# Designing a minibinder against a DUF2294 family protein

The target is a DUF2294 family protein from a candidate division KSB1 bacterium, and the sequence shown may be one domain of it. The binder is an 84-residue minibinder.

Target sequence: MLAFFFDPAEWSAEMSNSKTNLEQKISALVADFLEQQLGEHAGSVETFLSGNLATVYARDCFSPGEQALASNETDWRLFHQFKSQQFDSVKFLLKERLEEITGCEVCDIVSAIGPNGMRFEVFTLKKNIDN

Starting binder sequence: MDDEERFKFDEKARKLFQEKIKRLEKRYAKKDISAKDVLEEFFELMDALKKKDPGDKELLFAVTLFFSQLIKQVLAEELAKKKK

Backbone model:
């Protein structure tokens, strides 16, 4: 049955590589989505898969002018609302693309946008994808 | 969505967006627009679209891209002014 997996170290490395490949695909997908739909050129996008959660952390998403706007608390509140409504209006596309590459239904998206140009996106999936 | 469904776009919502683009471009050309003005025009448009056509995906993409580009251009000019 499992004779070709009798080396535990090789089996663990193979599973880790599959999880890492999916994390990289999700990161690339989110980076492309941010660029194509929001005009955001993130400095980095990282993804961590755990159970039924895909957690994506994008950094340096704001242009210099946007970063200057975000540095003022009052202006940040309006700009945050602007960014949140834009994301909400197009996030259905991100859901669809995530479902395509994971093969799993995305049940929820929880979003946070920080004044330092950070985006934090947590996707709840119907099934575990880190096994 | 197939190609036939794309021909069913609500022209009224598209006309509202087109009119707002024309007005905003004139204001931008006259340098009569601030970053706050752009934000307010976006919020007004989104409120109006929710009342008329909340399901037009292509329009939402166009609105999002236009305002994302416009705000970056306006803010770059405002930042350049503050450095003087």
């Amino acid at each position: 049955m499992l004779a070709f997996f009798f080396d535990p170290a090789e089996w663990s490395a193979e599973m880790s590589n599959s999880k890492t490949n999916l994390e990289q695909k999700i990161s690339a997908l989110v980076a492309d989505f941010l660029e194509q739909q929001l005009g955001e050129h993130a400095g980095s996008v990282e993804t961590f898969l755990s159970g039924n959660l895909a957690t994506v952390y994008a950094r340096d998403c704001f242009s210099p002018g946007e970063q200057a706007l975000a540095s003022n608390e009052t202006d940040w509140r309006l700009f945050h609302q602007f960014k949140s409504q834009q994301f909400d209006s197009v996030k259905f596309l991100l859901k669809e693309r995530l479902e395509e590459i994971t093969g799993c239904e995305v049940c929820d998206i929880v979003s946070a946008i920080g004044p330092n140009g950070m985006r934090f996106e947590v996707f709840t999936l119907k099934k575990n994808i880190d096994n | 969505m197939d190609d036939e469904e794309r021909f069913k776009f609500d022209e009224k919502a598209r006309k509202l967006f087109q009119e707002k683009i024309k007005r905003l471009e004139k204001r931008y050309a006259k340098k009569d627009i601030s970053a706050k003005d752009v934000l307010e025009e976006f919020f007004e448009l989104m409120d109006a679209l929710k009342k008329k056509d909340p399901g037009d995906k292509e329009l939402l993409f166009a609105v999002t891209l236009f305002f994302s580009q416009l705000i970056k251009q306006v803010l770059a000019e405002e930042l350049a002014k503050k450095k003087k």

The structures and binding effects described here are plausible, but all are computed; none has been measured.

Let us look at the site first. The target offers a largely nonpolar surface: Leu38, Leu69, Leu78, Phe79, Phe82, Val90, Phe92 and Leu93. Around it lie polar glutamines, among them Gln37, Gln81, Gln85 and Gln86, and two acids, Glu66 and Glu96.

The starting binder meets this surface with its second and third helices. From helix 2, Leu39, Phe42 and Phe43 gather around the target's Phe82. Helix 3 runs from Lys57, near the target's Phe92 and Glu96, through Phe61, Thr64, Phe67, Ser68, Ile71, Lys72 and Leu75 to Leu79, which rests against the target's Pro64.

Each trial below changes the running best, meaning the best design so far.

## Trial 1: Ala13→Gly, Asp32→Asn and Lys57→Pro

These three substitutions arrive together, in helix 1, a loop and the start of helix 3. The variant ranks far lower than the starting design, which remains the running best. Ala13 and Asp32 have no steady contact with the target. Lys57 does: it lies against the target's Phe92 and forms a salt bridge with Glu96. Proline cannot carry that charge, which may contribute, but the model gives no reliable pose for the variant, and the three effects cannot be separated.

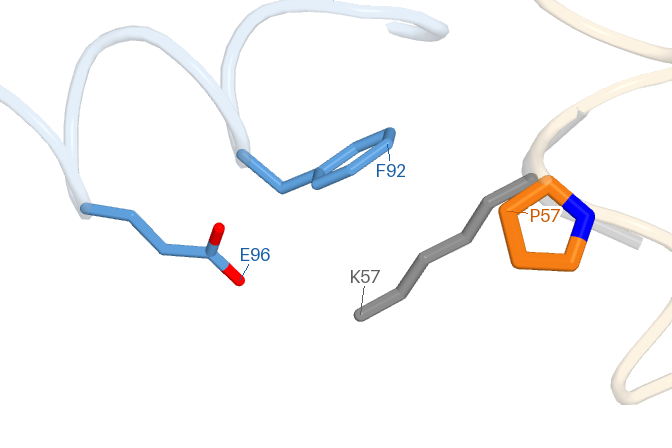
Close-up of Lys57→Pro near the target's Phe92 and Glu96, with the variant laid onto the earlier design's pose; the old side chain is gray, the new one orange and the target's residues blue. In every panel, a dashed line is a polar contact in that particular model; the text follows the consensus of the predictions, so the two can differ.

## Trial 2: Ser68→Gly

Here one residue in the middle of helix 3 loses its side chain. The substitution is predicted to be damaging, and the running best stays as it was. Ser68 hydrogen-bonds through its side chain to the backbone of the target's Leu38, and also bonds to Gln86. Gly68 keeps only faint contact with the target's Phe82 and Gln86. The likely reason is plain: glycine has no hydroxyl with which to make those bonds. Nearby, the binder's Lys72 gains contact with Gly39, while Leu39 loses Phe79 and Phe42 loses Gln86.

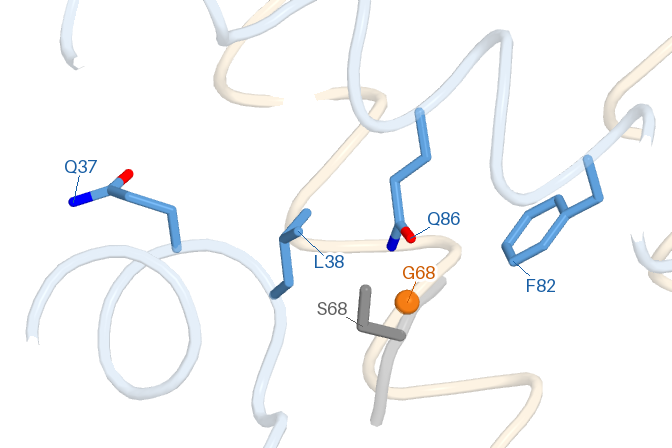
Close-up of Ser68→Gly, with the target's Gln37, Leu38, Phe82 and Gln86.

## Trial 3: Thr64→Ser

Position 64 lies one helical turn before Ser68, and the substitution removes a methyl group while keeping the hydroxyl. This variant ranks higher, so Ser64 is carried forward in the new running best. Thr64 touches the target's Gln86 and Val90, and its backbone bonds to Gln86. Ser64 keeps that backbone bond, and its side chain adds hydrogen bonds to Gln86 and to the backbone of Gln37. The added polar contacts probably outweigh the lost contact with Val90, and two losses elsewhere: Leu39 with Phe79, and Lys72 with the backbone of Leu38.

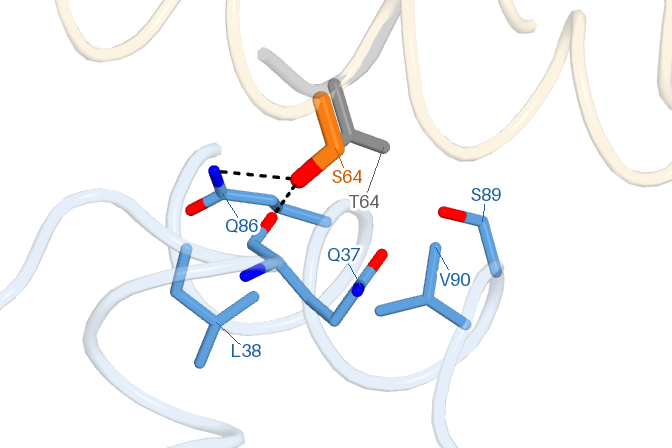
Close-up of Thr64→Ser, with the target's Gln37, Leu38, Gln86, Ser89 and Val90.

## Trial 4: Ser68→Tyr

Back at position 68, the small serine is now exchanged for a large aromatic residue. The model predicts a strongly deleterious effect, and the running best is unchanged. Ser68 is still bonding to the backbone of the target's Leu38 and to Gln86. Tyrosine also has a hydroxyl, but on a much bulkier side chain, so size is the likelier problem. No dependable pose is available to show where Tyr68 would go.

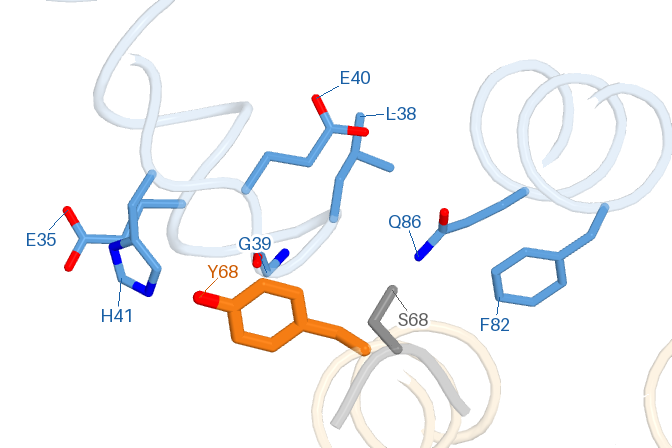
Close-up of Ser68→Tyr, the variant laid onto the earlier design's pose, with the target's Glu35, Leu38, Gly39, Phe82 and Gln86 among the residues drawn.

## Trial 5: Leu79→Asn

This substitution sits toward the far end of helix 3, where Leu79 rests against the target's Pro64. Asparagine here ranks far lower than the running best, which stands. Leucine offers a nonpolar surface to a nonpolar proline; asparagine is polar, and probably a poorer match. The variant's own contacts cannot be read, because its modelled pose is not trustworthy.

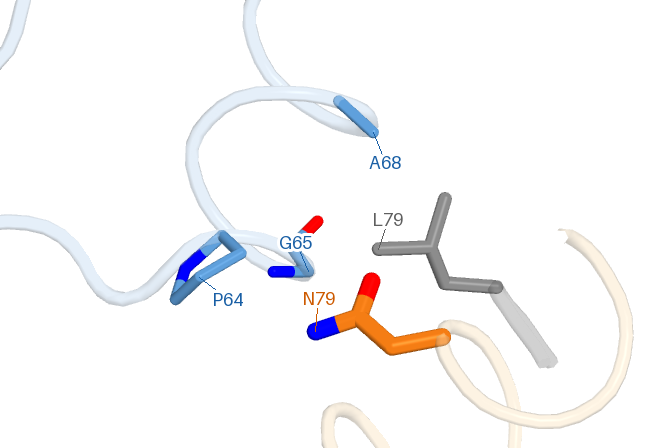
Close-up of Leu79→Asn, the variant laid onto the earlier design's pose, with the target's Pro64, Gly65 and Ala68.

## Trial 6: Phe67→Ala

Phe67, on helix 3, lies against the target's Phe82, and alanine trims its ring away. The substitution is predicted to be severely damaging, so Phe67 stays. An aromatic ring gives the target's Phe82 a broad nonpolar partner, whereas alanine has only a methyl group; that loss of size is a reasonable explanation. Again, the variant has no pose firm enough to confirm it.

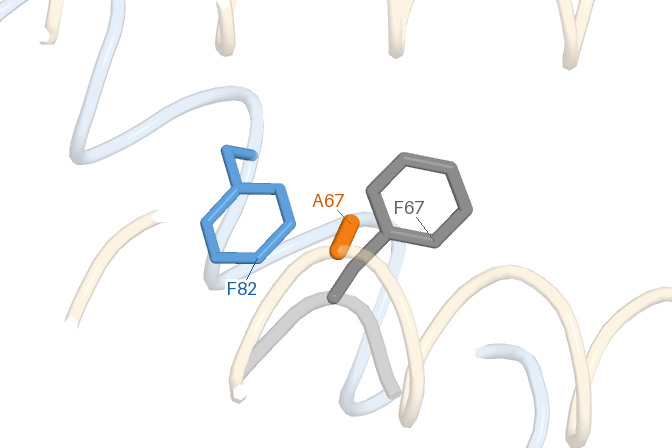
Close-up of Phe67→Ala, with the target's Phe82.

## Trial 7: Asp56→Pro, Lys57→Leu and Leu60→Ile

Three substitutions now fall around the start of helix 3. Together they rank far lower, and none is carried forward. Asp56, in the loop, has no steady contact with the target. Lys57 touches Phe92 and pairs with Glu96, while Leu60 only grazes Ser89, Val90 and Phe92. One possible culprit is the proline, which restricts the backbone, but this trial cannot assign blame. The new contacts are unknown for want of a confident model.

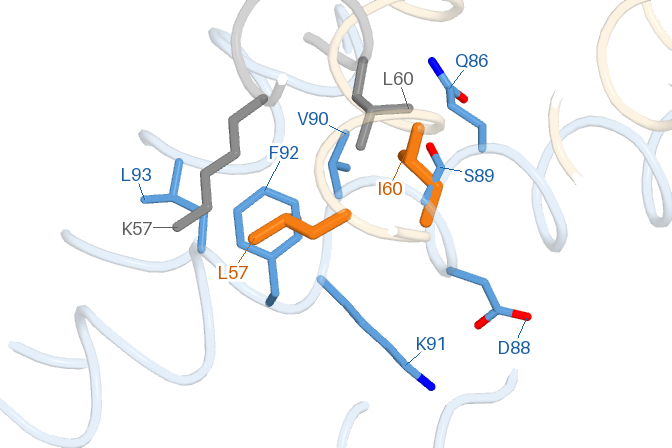
Close-up of Leu60→Ile and Lys57→Leu, the variant laid onto the earlier design's pose, with the target's Ser89, Val90, Phe92 and Leu93 among the residues drawn.

## Trial 8: Leu60→Arg, Phe61→His and Ser64→Asn

This set makes one stretch of helix 3 more polar. It is predicted to be advantageous as a set, and all three substitutions enter the running best. Arg60 hydrogen-bonds to the backbone of the target's Ser89, where Leu60 had only slight contact. His61 bonds to Gln37, giving up Phe61's contacts with Val90, Phe92 and Leu93. Asn64 touches Leu38 and Gln86, keeps the backbone bond to Gln86 and adds a bond to Ser89. Lys72 loses its salt bridge with Glu66. New polar contacts may explain the gain, though the shares of the three remain unknown.

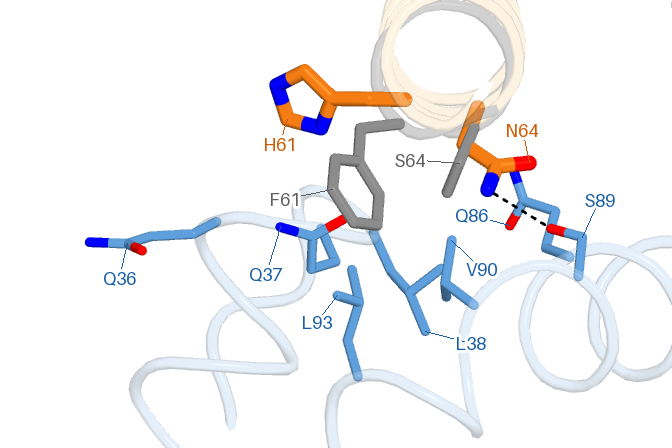
Close-up of Ser64→Asn and Phe61→His, with the target's Gln37, Leu38, Gln86, Ser89 and Val90 among the residues drawn.

## Trial 9: Asn64→Ser

Position 64 now returns to serine, with Arg60 and His61 left in place. The variant ranks far lower, and Asn64 is retained. Ser64 keeps the backbone bond to the target's Gln86 but loses the bond to Ser89 and the contact with Leu38. Asparagine's longer polar side chain probably suits this setting better. The loss comes even though His61 gains contact with Val90, and Lys72 regains its bond to the backbone of Leu38 and its salt bridge with Glu66.

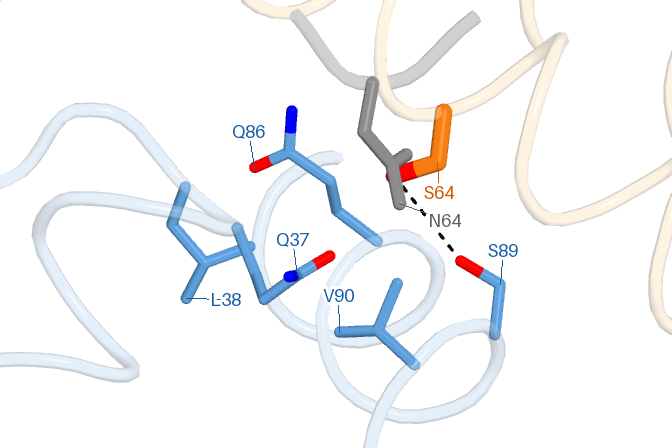
Close-up of Asn64→Ser, with the target's Gln37, Leu38, Gln86, Ser89 and Val90.

## Trial 10: Phe42→Val

On helix 2, Phe42 lies against the target's Phe82, Gln85 and Gln86. Replacing it with valine is predicted to be highly deleterious, and the running best holds. Val42 has no steady contact with the target, and the whole binder settles into a different pose. Valine is still nonpolar, so the loss of size and of the aromatic ring is the likelier cause.

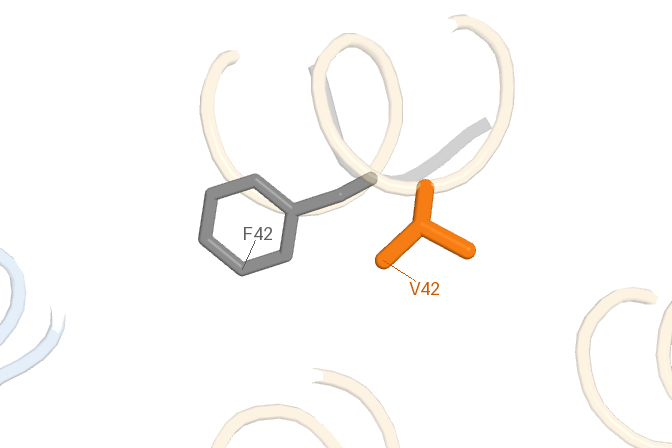
Close-up of Phe42→Val, the old binder laid onto the new pose, with no target residue close enough to be drawn.

## Trial 11: Lys36→Glu, Met46→Arg and Leu65→Gln

Two of these substitutions are on helix 2 and one is on helix 3. The combination ranks far below the running best, and is dropped. Lys36 makes no steady contact with the target. Met46 lightly meets Gln85 and Ser89, and Leu65 lightly meets Gln36, Gln37, Leu38 and Gly39. Those contacts are too slight to explain so large a drop, and the variant's pose is too uncertain to help.

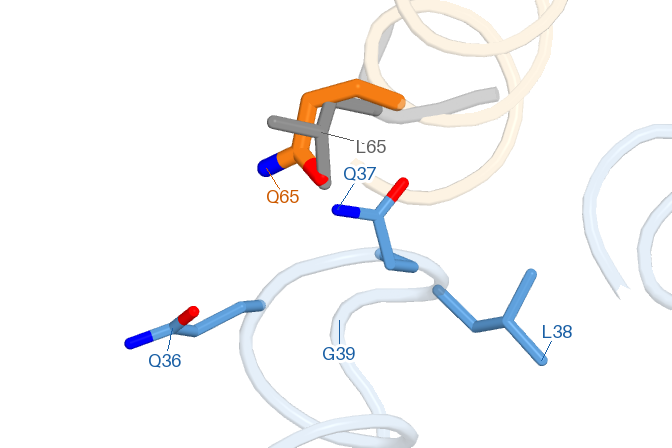
Close-up of Leu65→Gln, the variant laid onto the earlier design's pose, with the target's Gln36, Gln37, Leu38 and Gly39.

## Trial 12: Lys36→Arg, Phe43→Asp and Phe67→Ile

This trial alters two aromatic residues that face the target, along with Lys36, which does not touch it. The outcome is a strongly damaging prediction, and the running best keeps all three original residues. Phe43 contacts the target's Leu78, Gln81, Phe82 and Gln85; Phe67 contacts Phe82. Aspartate puts a charge where a nonpolar ring had been, a plausible source of trouble, but the trial does not isolate it. No reliable pose emerges.

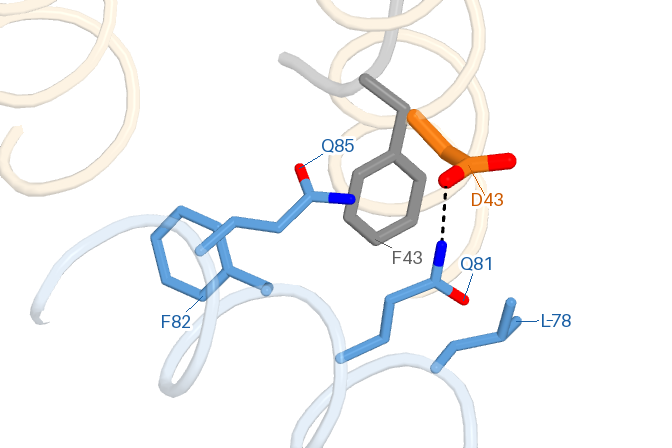
Close-up of Phe43→Asp, with the target's Leu78, Gln81, Phe82 and Gln85.

## Trial 13: Arg60→Trp

At position 60, a charged side chain gives way to a large aromatic one. The substitution is predicted to be neutral, ranking about level, so the running best keeps Arg60. Arginine's hydrogen bond to the backbone of the target's Ser89 disappears, while Trp60 rests against Ser89 instead. One kind of contact seems to stand in for the other. Phe43 also loses its contact with Gln85.

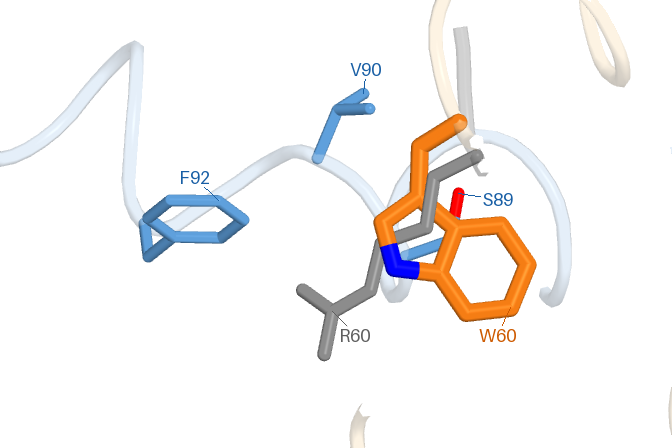
Close-up of Arg60→Trp, with the target's Ser89, Val90 and Phe92.

## Trial 14: Lys57→Leu

Leucine now replaces lysine at the start of helix 3, this time alone. It ranks higher, and Leu57 joins the running best. In the current model, Lys57 touches the target's Phe92 and Leu93 without a salt bridge to Glu96, and Leu57 touches the same two residues. A nonpolar side chain probably suits these nonpolar neighbors better. Elsewhere in the binder, Arg6 forms a salt bridge with Glu96, Phe7 reaches Phe92, and Arg60 adds contact with Ser89.

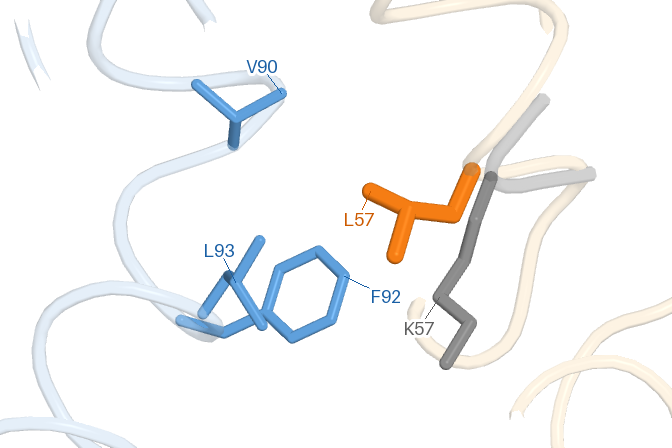
Close-up of Lys57→Leu, with the target's Val90, Phe92 and Leu93.

## Trial 15: Phe43→Thr

Phe43, on helix 2, is changed by itself here, to a small polar residue. The substitution is predicted to be deleterious, and Phe43 remains. Thr43 hydrogen-bonds to the target's Gln85 but gives up contact with Leu78, Gln81 and Phe82. One polar bond probably does not repay the lost nonpolar surface, even with Leu39 regaining contact with Phe79.

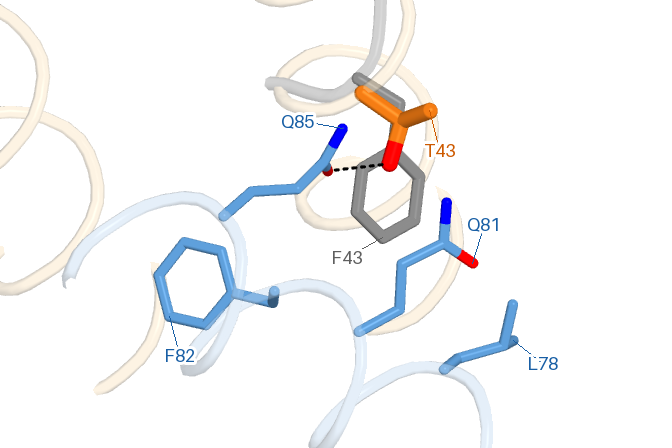
Close-up of Phe43→Thr, with the target's Leu78, Gln81, Phe82 and Gln85.

## Trial 16: Asn64→Ser

The asparagine-to-serine change is tested again, now with Leu57 present. It ranks far lower, and Asn64 stays. Ser64 still bonds to the target's Gln86 and to the backbone of Gln37, yet it loses Ser89 and Leu38. Arg6 also loses its salt bridge with Glu96, and Phe7 its contact with Phe92. Serine's shorter reach may matter, but the local contacts alone do not fully account for the size of the drop.

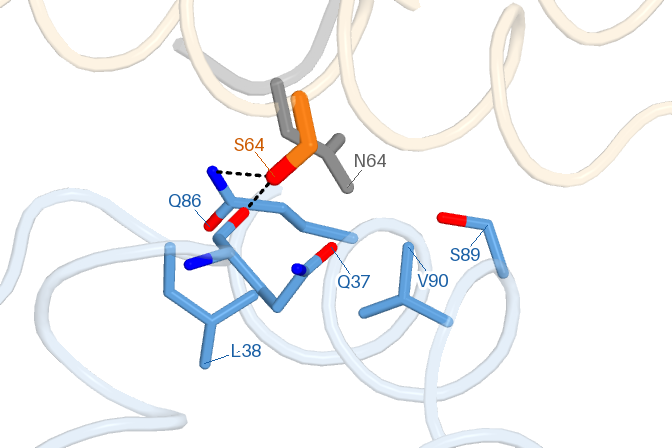
Close-up of Asn64→Ser, with the target's Gln37, Leu38, Gln86, Ser89 and Val90.

## The final design

The overall best is the design from trial 14, with Leu57, Arg60, His61 and Asn64 in place of the starting residues. It ranks far higher than the starting design, and its predicted interface is confident.

Final binder sequence: MDDEERFKFDEKARKLFQEKIKRLEKRYAKKDISAKDVLEEFFELMDALKKKDPGDLELRHAVNLFFSQLIKQVLAEELAKKKK

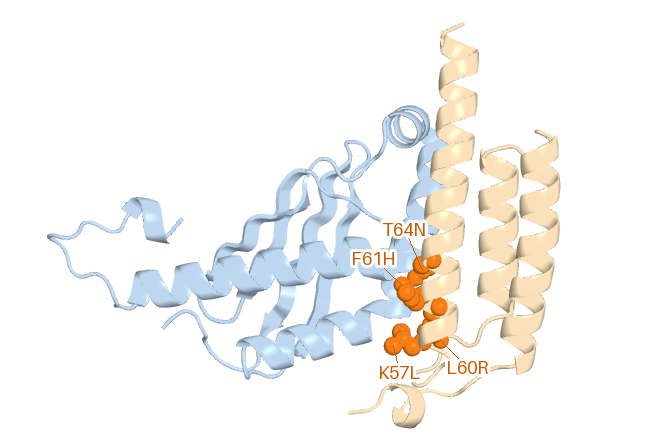
The whole final complex, target pale blue and binder pale orange, with the side chains that differ from the start as orange spheres.

## What this target wants from a binder

The predictions favor large aromatic side chains around the target's Phe82. Phe42 and Phe43 on helix 2, and Phe67 on helix 3, all rank lower when replaced alone by something smaller. At the ends of helix 3, nonpolar residues are favored: Leu57 beside Phe92 and Leu93, and Leu79 beside Pro64.

Between them, the middle of helix 3 needs well-matched polar groups. Position 68 favors serine, small but able to hydrogen-bond; both glycine and tyrosine rank lower. Position 64 depends on its surroundings: serine improves on threonine in the early design, but asparagine is strongly favored once Arg60 and His61 are present. Position 60 accepts arginine or tryptophan about equally. His61 was never tested alone, so its own value remains open.

What should a designer avoid? The predictions warn against shrinking the aromatic residues, placing a polar side chain against Pro64, or putting bulk at position 68. Proline at 56 or 57 and aspartate at 43 appear only in failed combinations, so they call for caution rather than a firm rule.